Client: The target is bacterial ATP synthase subunit delta.

Target sequence: MIEGSLSRRYTKALFQLAREAGQEEKIGQEIEEFYAAYNESELEQVLTNPAFGVDARKRILTQVTRSQRLSPLSVHFLSLLLDRDRLTHLTGIVSCYRRLLNEVKGRVDAKVVSASSLEPAMVEQLRGRLRSISGKEVVLQQETESDLLGGLLIELEGKVYDGSIRTQLEKMKQRIARGY

Starting minibinder: NEEEIEEEEEEDEKEAVRILIILIKLHVLLRMLKKSPMTKEVRKMIKEVRKLLKIFREMLYEILRRQEERRQ

Computed backbone of the complex, before any changes:
Amino acid sequence: MIEGSLSRRYTKALFQLAREAGQEEKIGQEIEEFYAAYNESELEQVLTNPAFGVDARKRILTQVTRSQRLSPLSVHFLSLLLDRDRLTHLTGIVSCYRRLLNEVKGRVDAKVVSASSLEPAMVEQLRGRLRSISGKEVVLQQETESDLLGGLLIELEGKVYDGSIRTQLEKMKQRIARGY
Amino acid sequence: NEEEIEEEEEEDEKEAVRILIILIKLHVLLRMLKKSPMTKEVRKMIKEVRKLLKIFREMLYEILRRQEERRQ
Repeated sequence: MIEGSLSRRYTKALFQLAREAGQEEKIGQEIEEFYAAYNESELEQVLTNPAFGVDARKRILTQVTRSQRLSPLSVHFLSLLLDRDRLTHLTGIVSCYRRLLNEVKGRVDAKVVSASSLEPAMVEQLRGRLRSISGKEVVLQQETESDLLGGLLIELEGKVYDGSIRTQLEKMKQRIARGY
Repeated sequence: NEEEIEEEEEEDEKEAVRILIILIKLHVLLRMLKKSPMTKEVRKMIKEVRKLLKIFREMLYEILRRQEERRQ
């Protein structure tokens, strides 16, 4: 459990500094960009390889993050994680930062997966229904999956709803209309 | 000698950085291509990007192997 607590402490510190600078969105985007590179490319293998000394790994980190045009706060934070051998916590930190940012901004991430592109009017109707359910502003991302069965797959706040979501939304809407 | 070893390590470090930056950009390009309408030309570009990823990935692993040998 110390790992979860540690991730939260690093995240809160970074978020506070970013927010004081008015850059909480920008820093969030930057650490997510770095995390994508860290996960998808061979960057992790280099930065965790003891064949490179700590100073060499820090130089590599600095040059890579500069090429990504990350802000000094992001670069310093990532360098601190490398110094403390805490890059293994990066997944938890990015997740925690996203949740904290969404909480402060009063919004929630949602993803809709459909067999074909949805009409703009249907997208806005779906956004409105998800807003009613969550009570928050919805950041809706659309994906198309031609192999999808059931028509729609909706992910809201980490929960996945499949083809019967329209019925579930209607039931919840009726509860809200009755004052519950 | 020690000076020659340090020069080789420094050159490998610089080359690893160059290769890493290329790999990162290729992964970004691949992600963008996968989000594009899947035309014949987009599929061809995806194949070319994957071929380049393989080449640069192999070059990076050779550098890592040399570094590991020097540390032993």

Consultant: All structures and binding effects here are computed predictions rather than measurements.

Client: Assume the binder gets I24V. Is binding predicted to drop?

Consultant: Yes, it is predicted to drop sharply. I24, on the binder's first helix, rests against target A37. Valine is one carbon shorter, and the mutant has no reliable bound arrangement, which suggests that hydrophobic reach matters here.

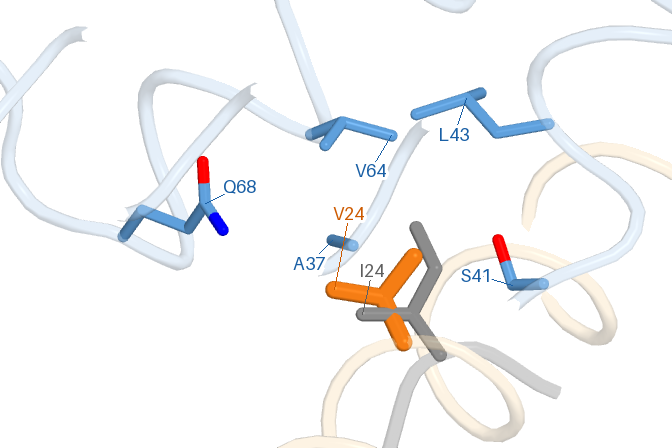
I24V near target A37, S41, L43, V64 and Q68, with the old side chain gray, the new one orange and target residues blue. In every panel, a dashed line is a polar contact in that particular model; a bond that most other predictions lack is treated as absent in the text.

Client: Does I24L strengthen the binder's hold?

Consultant: No, predicted binding gets weaker. Leucine still meets target A37 and matches isoleucine in size, so its different branching probably fits less well.

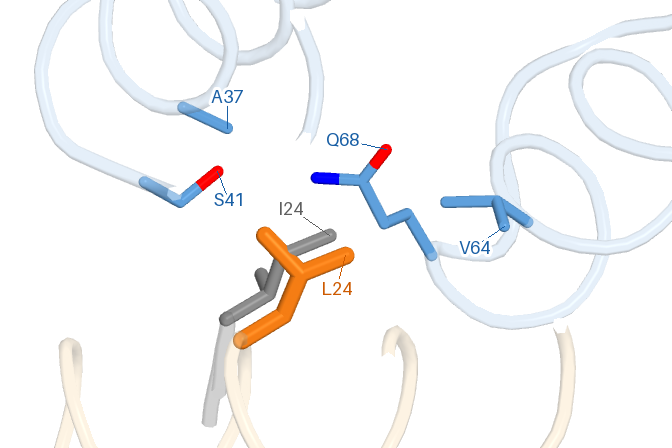
I24L beside target A37, S41, V64 and Q68.

Client: True or false: I21S would boost affinity.

Consultant: False; predicted affinity falls steeply. I21, on the first helix, lies against target S67, and with serine the binder cannot be placed with confidence. A small polar group probably covers too little of that surface.

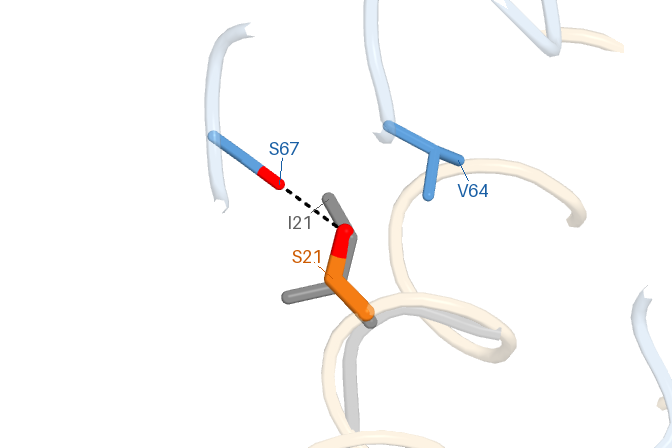
I21S with target V64 and S67.

Client: True or false: E13K strengthens binding.

Consultant: False; modelled binding is far weaker. E13, on the first helix, forms a salt bridge with target R59 and touches target A56 and I60. Lysine instead pairs with target E157 in a different binding arrangement, plausibly because R59 repels it.

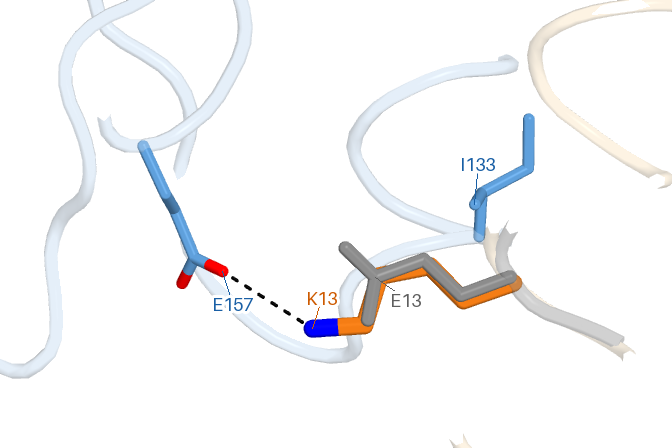
E13K with target I133 and E157, the old binder laid onto the new pose.

Client: Tell me what E68M does to affinity.

Consultant: It leaves predicted affinity about unchanged. E68, on the binder's second helix, only grazes target N49 and A51. Methionine settles against target P50 and A51 without evident benefit, so the starting design remains the baseline.

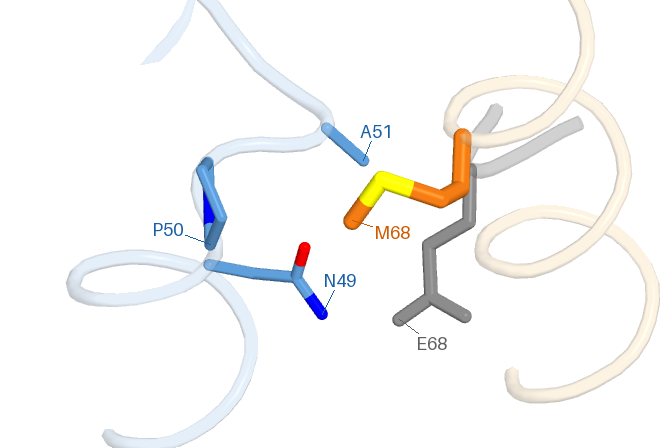
E68M beside target N49, P50 and A51.

Client: How would you characterise the impact of E13P on the bound state?

Consultant: The modelled bound state is greatly destabilised. Proline gives up the contacts with target A56, R59 and I60 and merely brushes target F52. Binder R71 also trades its hydrogen bond to target A51 for contact with target P50. Proline may distort the helix, and like lysine it cannot pair with R59.

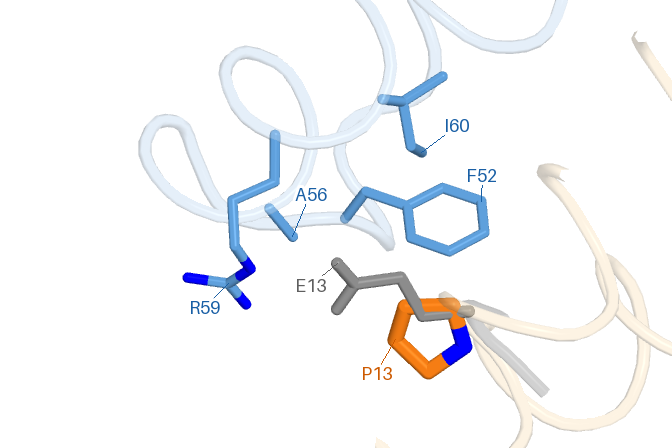
E13P with target F52, A56, R59 and I60.

Client: Assume Q67M is introduced. Is binding predicted to drop?

Consultant: No, it is predicted to rise, and this mutant becomes the baseline. Both side chains reach target F52 from the second helix, but nonpolar methionine probably suits the aromatic ring better than an amide does. Elsewhere, binder I24 gains contact with target V64, while binder E13 loses its packing against target A56 and I60.

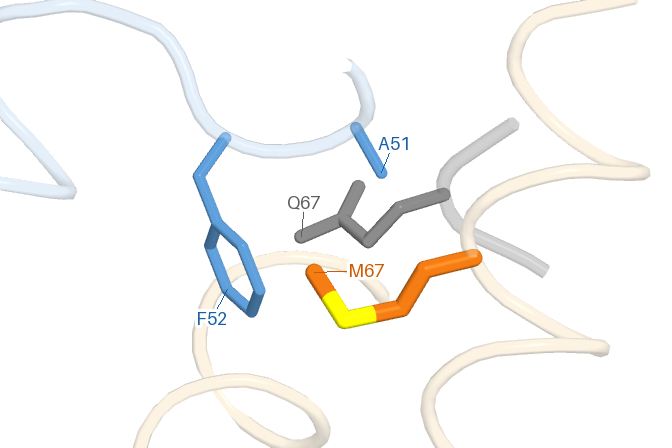
Q67M beside target A51 and F52.

Client: With Q67M in place, does I24V strengthen the hold?

Consultant: No, computed binding gets far weaker. Isoleucine now touches both target A37 and V64, whereas valine again leaves the binder without a dependable placement. It seems too short in either background.

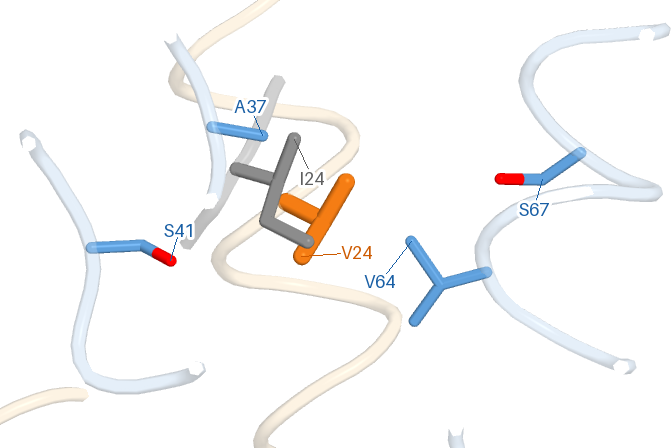
I24V with target A37, S41, V64 and S67.

Client: True or false: L64H would boost affinity.

Consultant: False; expected affinity goes down a long way. L64, on the second helix, sits against target F52, and no convincing complex emerges with histidine. Its polar ring is probably a poor substitute for leucine beside phenylalanine.

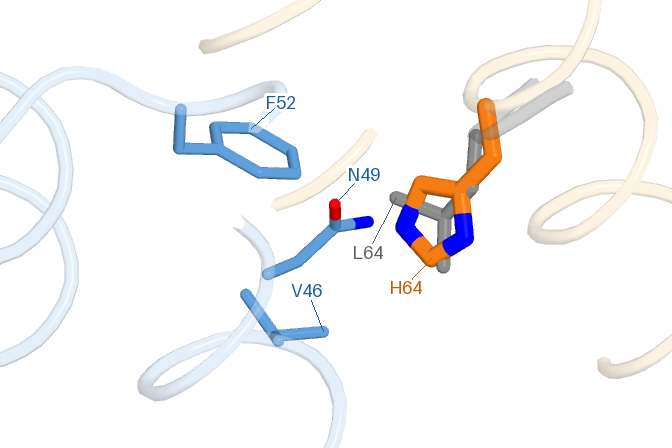
L64H near target V46, N49 and F52.

Client: True or false: K34R strengthens binding.

Consultant: False; predicted binding is essentially unchanged, so K34 stays. Neither residue at this first-helix position steadily engages the target. Binder E13 picks up contact with target A56, and binder R71 with target P50, to no apparent effect.

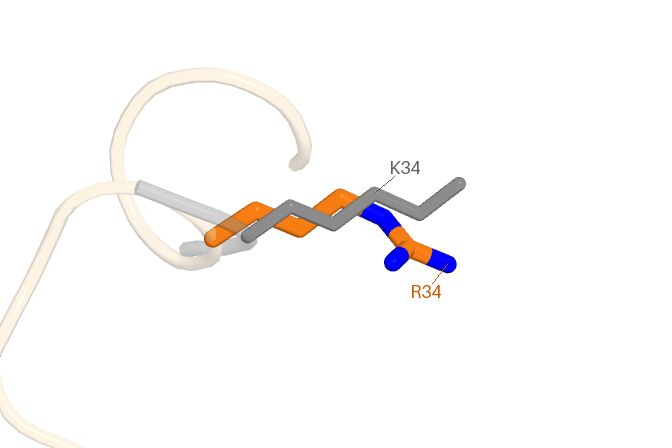
K34R, with no target residue close enough to draw.

Client: Tell me what L60E does to affinity.

Consultant: It lowers predicted affinity severely. L60, on the second helix, nestles against target E42 and V46. With glutamate the binder docks differently, and the new residue forms a salt bridge with target R129. The original site likely disfavors a negative charge next to an acid and a hydrophobic group.

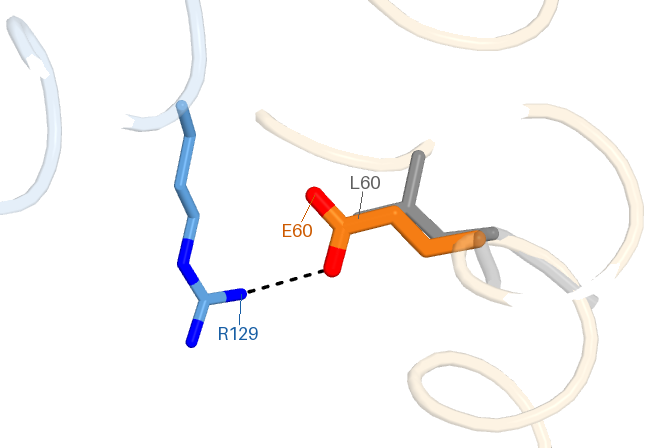
L60E with target R129, the old binder laid onto the new pose.

Client: How does V28K affect the bound state?

Consultant: The bound state is predicted to be stabilised, so V28K joins Q67M in the baseline. V28, on the first helix, makes no lasting target contact. The longer, positive lysine reaches target E33, lying against it and forming a salt bridge, which likely explains the gain.

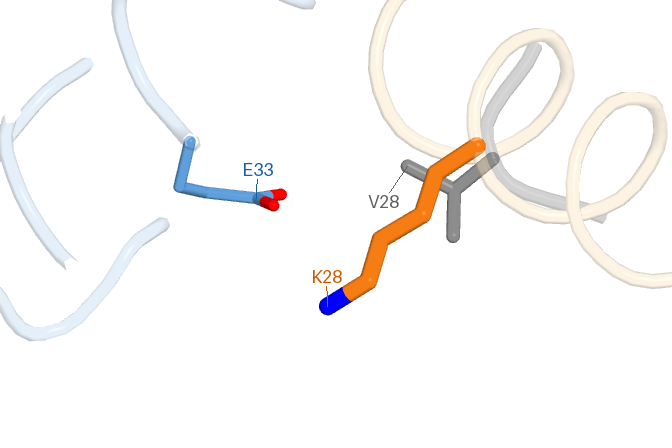
V28K beside target E33.

Client: Assume I21V is introduced. Is binding predicted to drop?

Consultant: Yes, it is predicted to drop. Valine still meets target S67, but packing shifts elsewhere: binder I24 loses target V64, binder L64 replaces L60 against target V46, and binder E68 moves from target N49 to A51. Taken with serine, this suggests position 21 needs isoleucine's bulk.

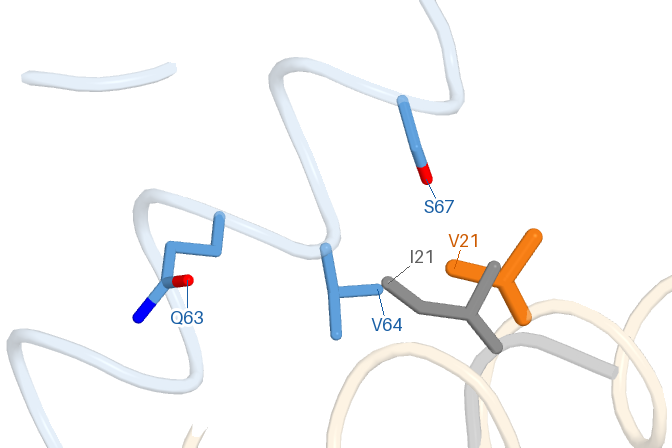
I21V with target Q63, V64 and S67.

Client: Does Y61Q strengthen the binder's grip?

Consultant: No, modelled binding stays roughly where it was, and Y61 remains. This second-helix tyrosine leans on target E42 and hydrogen-bonds to target Q45. Glutamine keeps only the hydrogen bond, so the ring appears dispensable.

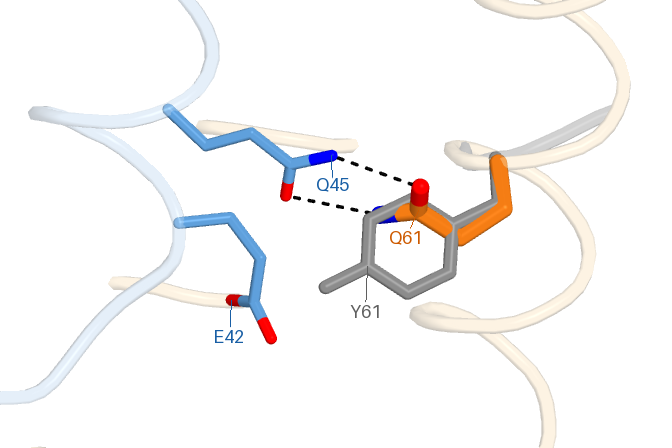
Y61Q near target E42 and Q45.

Client: True or false: R31Q would boost affinity.

Consultant: False; computed affinity goes down. R31, on the first helix, makes a salt bridge with target E40. Neutral glutamine still touches E40, so the charge is probably what counts.

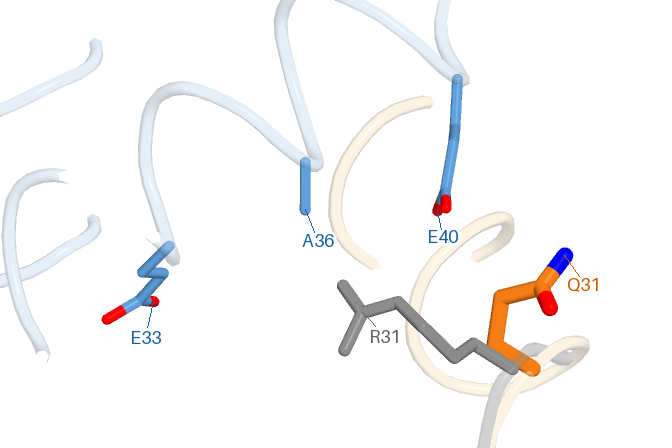
R31Q with target E33, A36 and E40.

Client: True or false: R71A strengthens binding.

Consultant: False; predicted binding hardly changes, and R71 stays. At the end of the second helix, arginine rests on target A51 and hydrogen-bonds to its backbone, while alanine scarcely reaches it. Those contacts seem to add little, perhaps because helix ends are mobile.

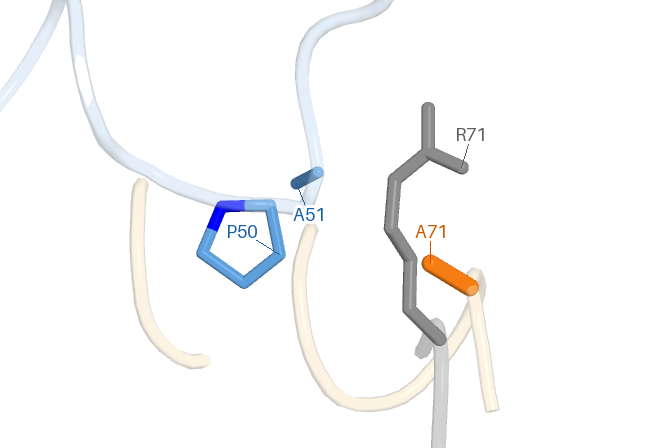
R71A beside target P50 and A51.

Client: Tell me what E68Q does to affinity.

Consultant: It leaves expected affinity about level and is not adopted. In this baseline E68 touches and hydrogen-bonds to target N49; glutamine only skims target N49, P50 and A51. As with methionine, the position looks tolerant.

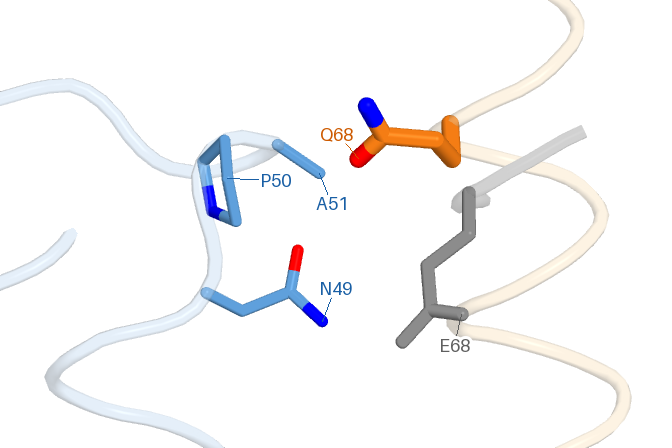
E68Q near target N49, P50 and A51.

Client: How would you characterise the impact of S36P on the bound state?

Consultant: The modelled bound state is destabilised. S36, in the binder's loop, has only a glancing contact with target S117, and proline has no steady partner. The contacts don't explain the loss; proline may restrict the loop unfavorably.

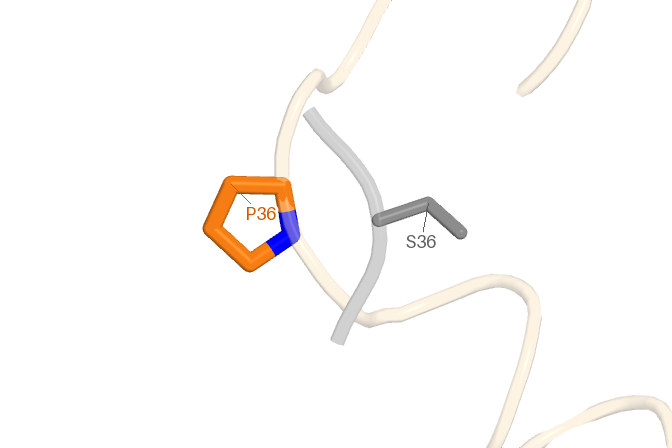
S36P, with no target residue near enough to draw.

Client: Which design is best overall?

Consultant: V28K+Q67M, which is predicted to bind far better than the start, with a confidently modelled interface.

Its sequence: NEEEIEEEEEEDEKEAVRILIILIKLHKLLRMLKKSPMTKEVRKMIKEVRKLLKIFREMLYEILRRMEERRQ

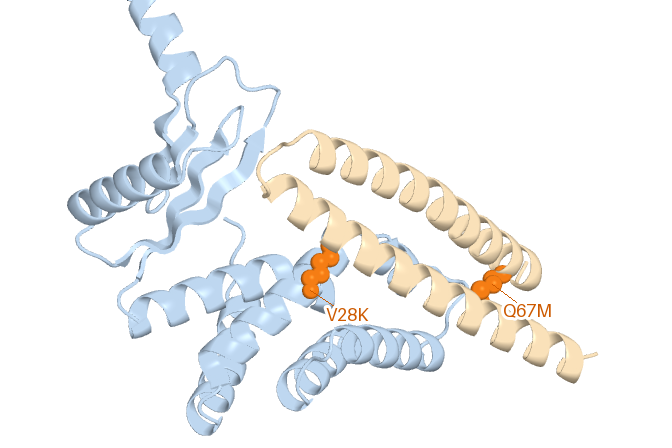
The whole final complex, with the target pale blue, the binder pale orange and the V28K+Q67M side chains as orange spheres.

Client: What does this target want from a binder?

Consultant: The predictions favor well-fitted hydrophobic side chains on both helices. On the first, that means isoleucine at 21 against target S67 and at 24 against target A37 and V64. On the second, it means leucine at 60 against target E42 and V46, with leucine at 64 and methionine at 67 against target F52.

They also favor complementary charges: binder E13 for target R59, and binder K28 and R31 for target E33 and E40 respectively. Binder V17, L20, L23, H27 and R57 line the interface too, though no mutant tests them, while positions 34, 61, 68 and 71 tolerate the mutations tried.

The predictions argue against shrinking binder I21 or I24, changing the branching at 24, putting polar or charged groups at 60 or 64, giving up the salt bridges at 13 or 31, and placing proline at 13 or 36.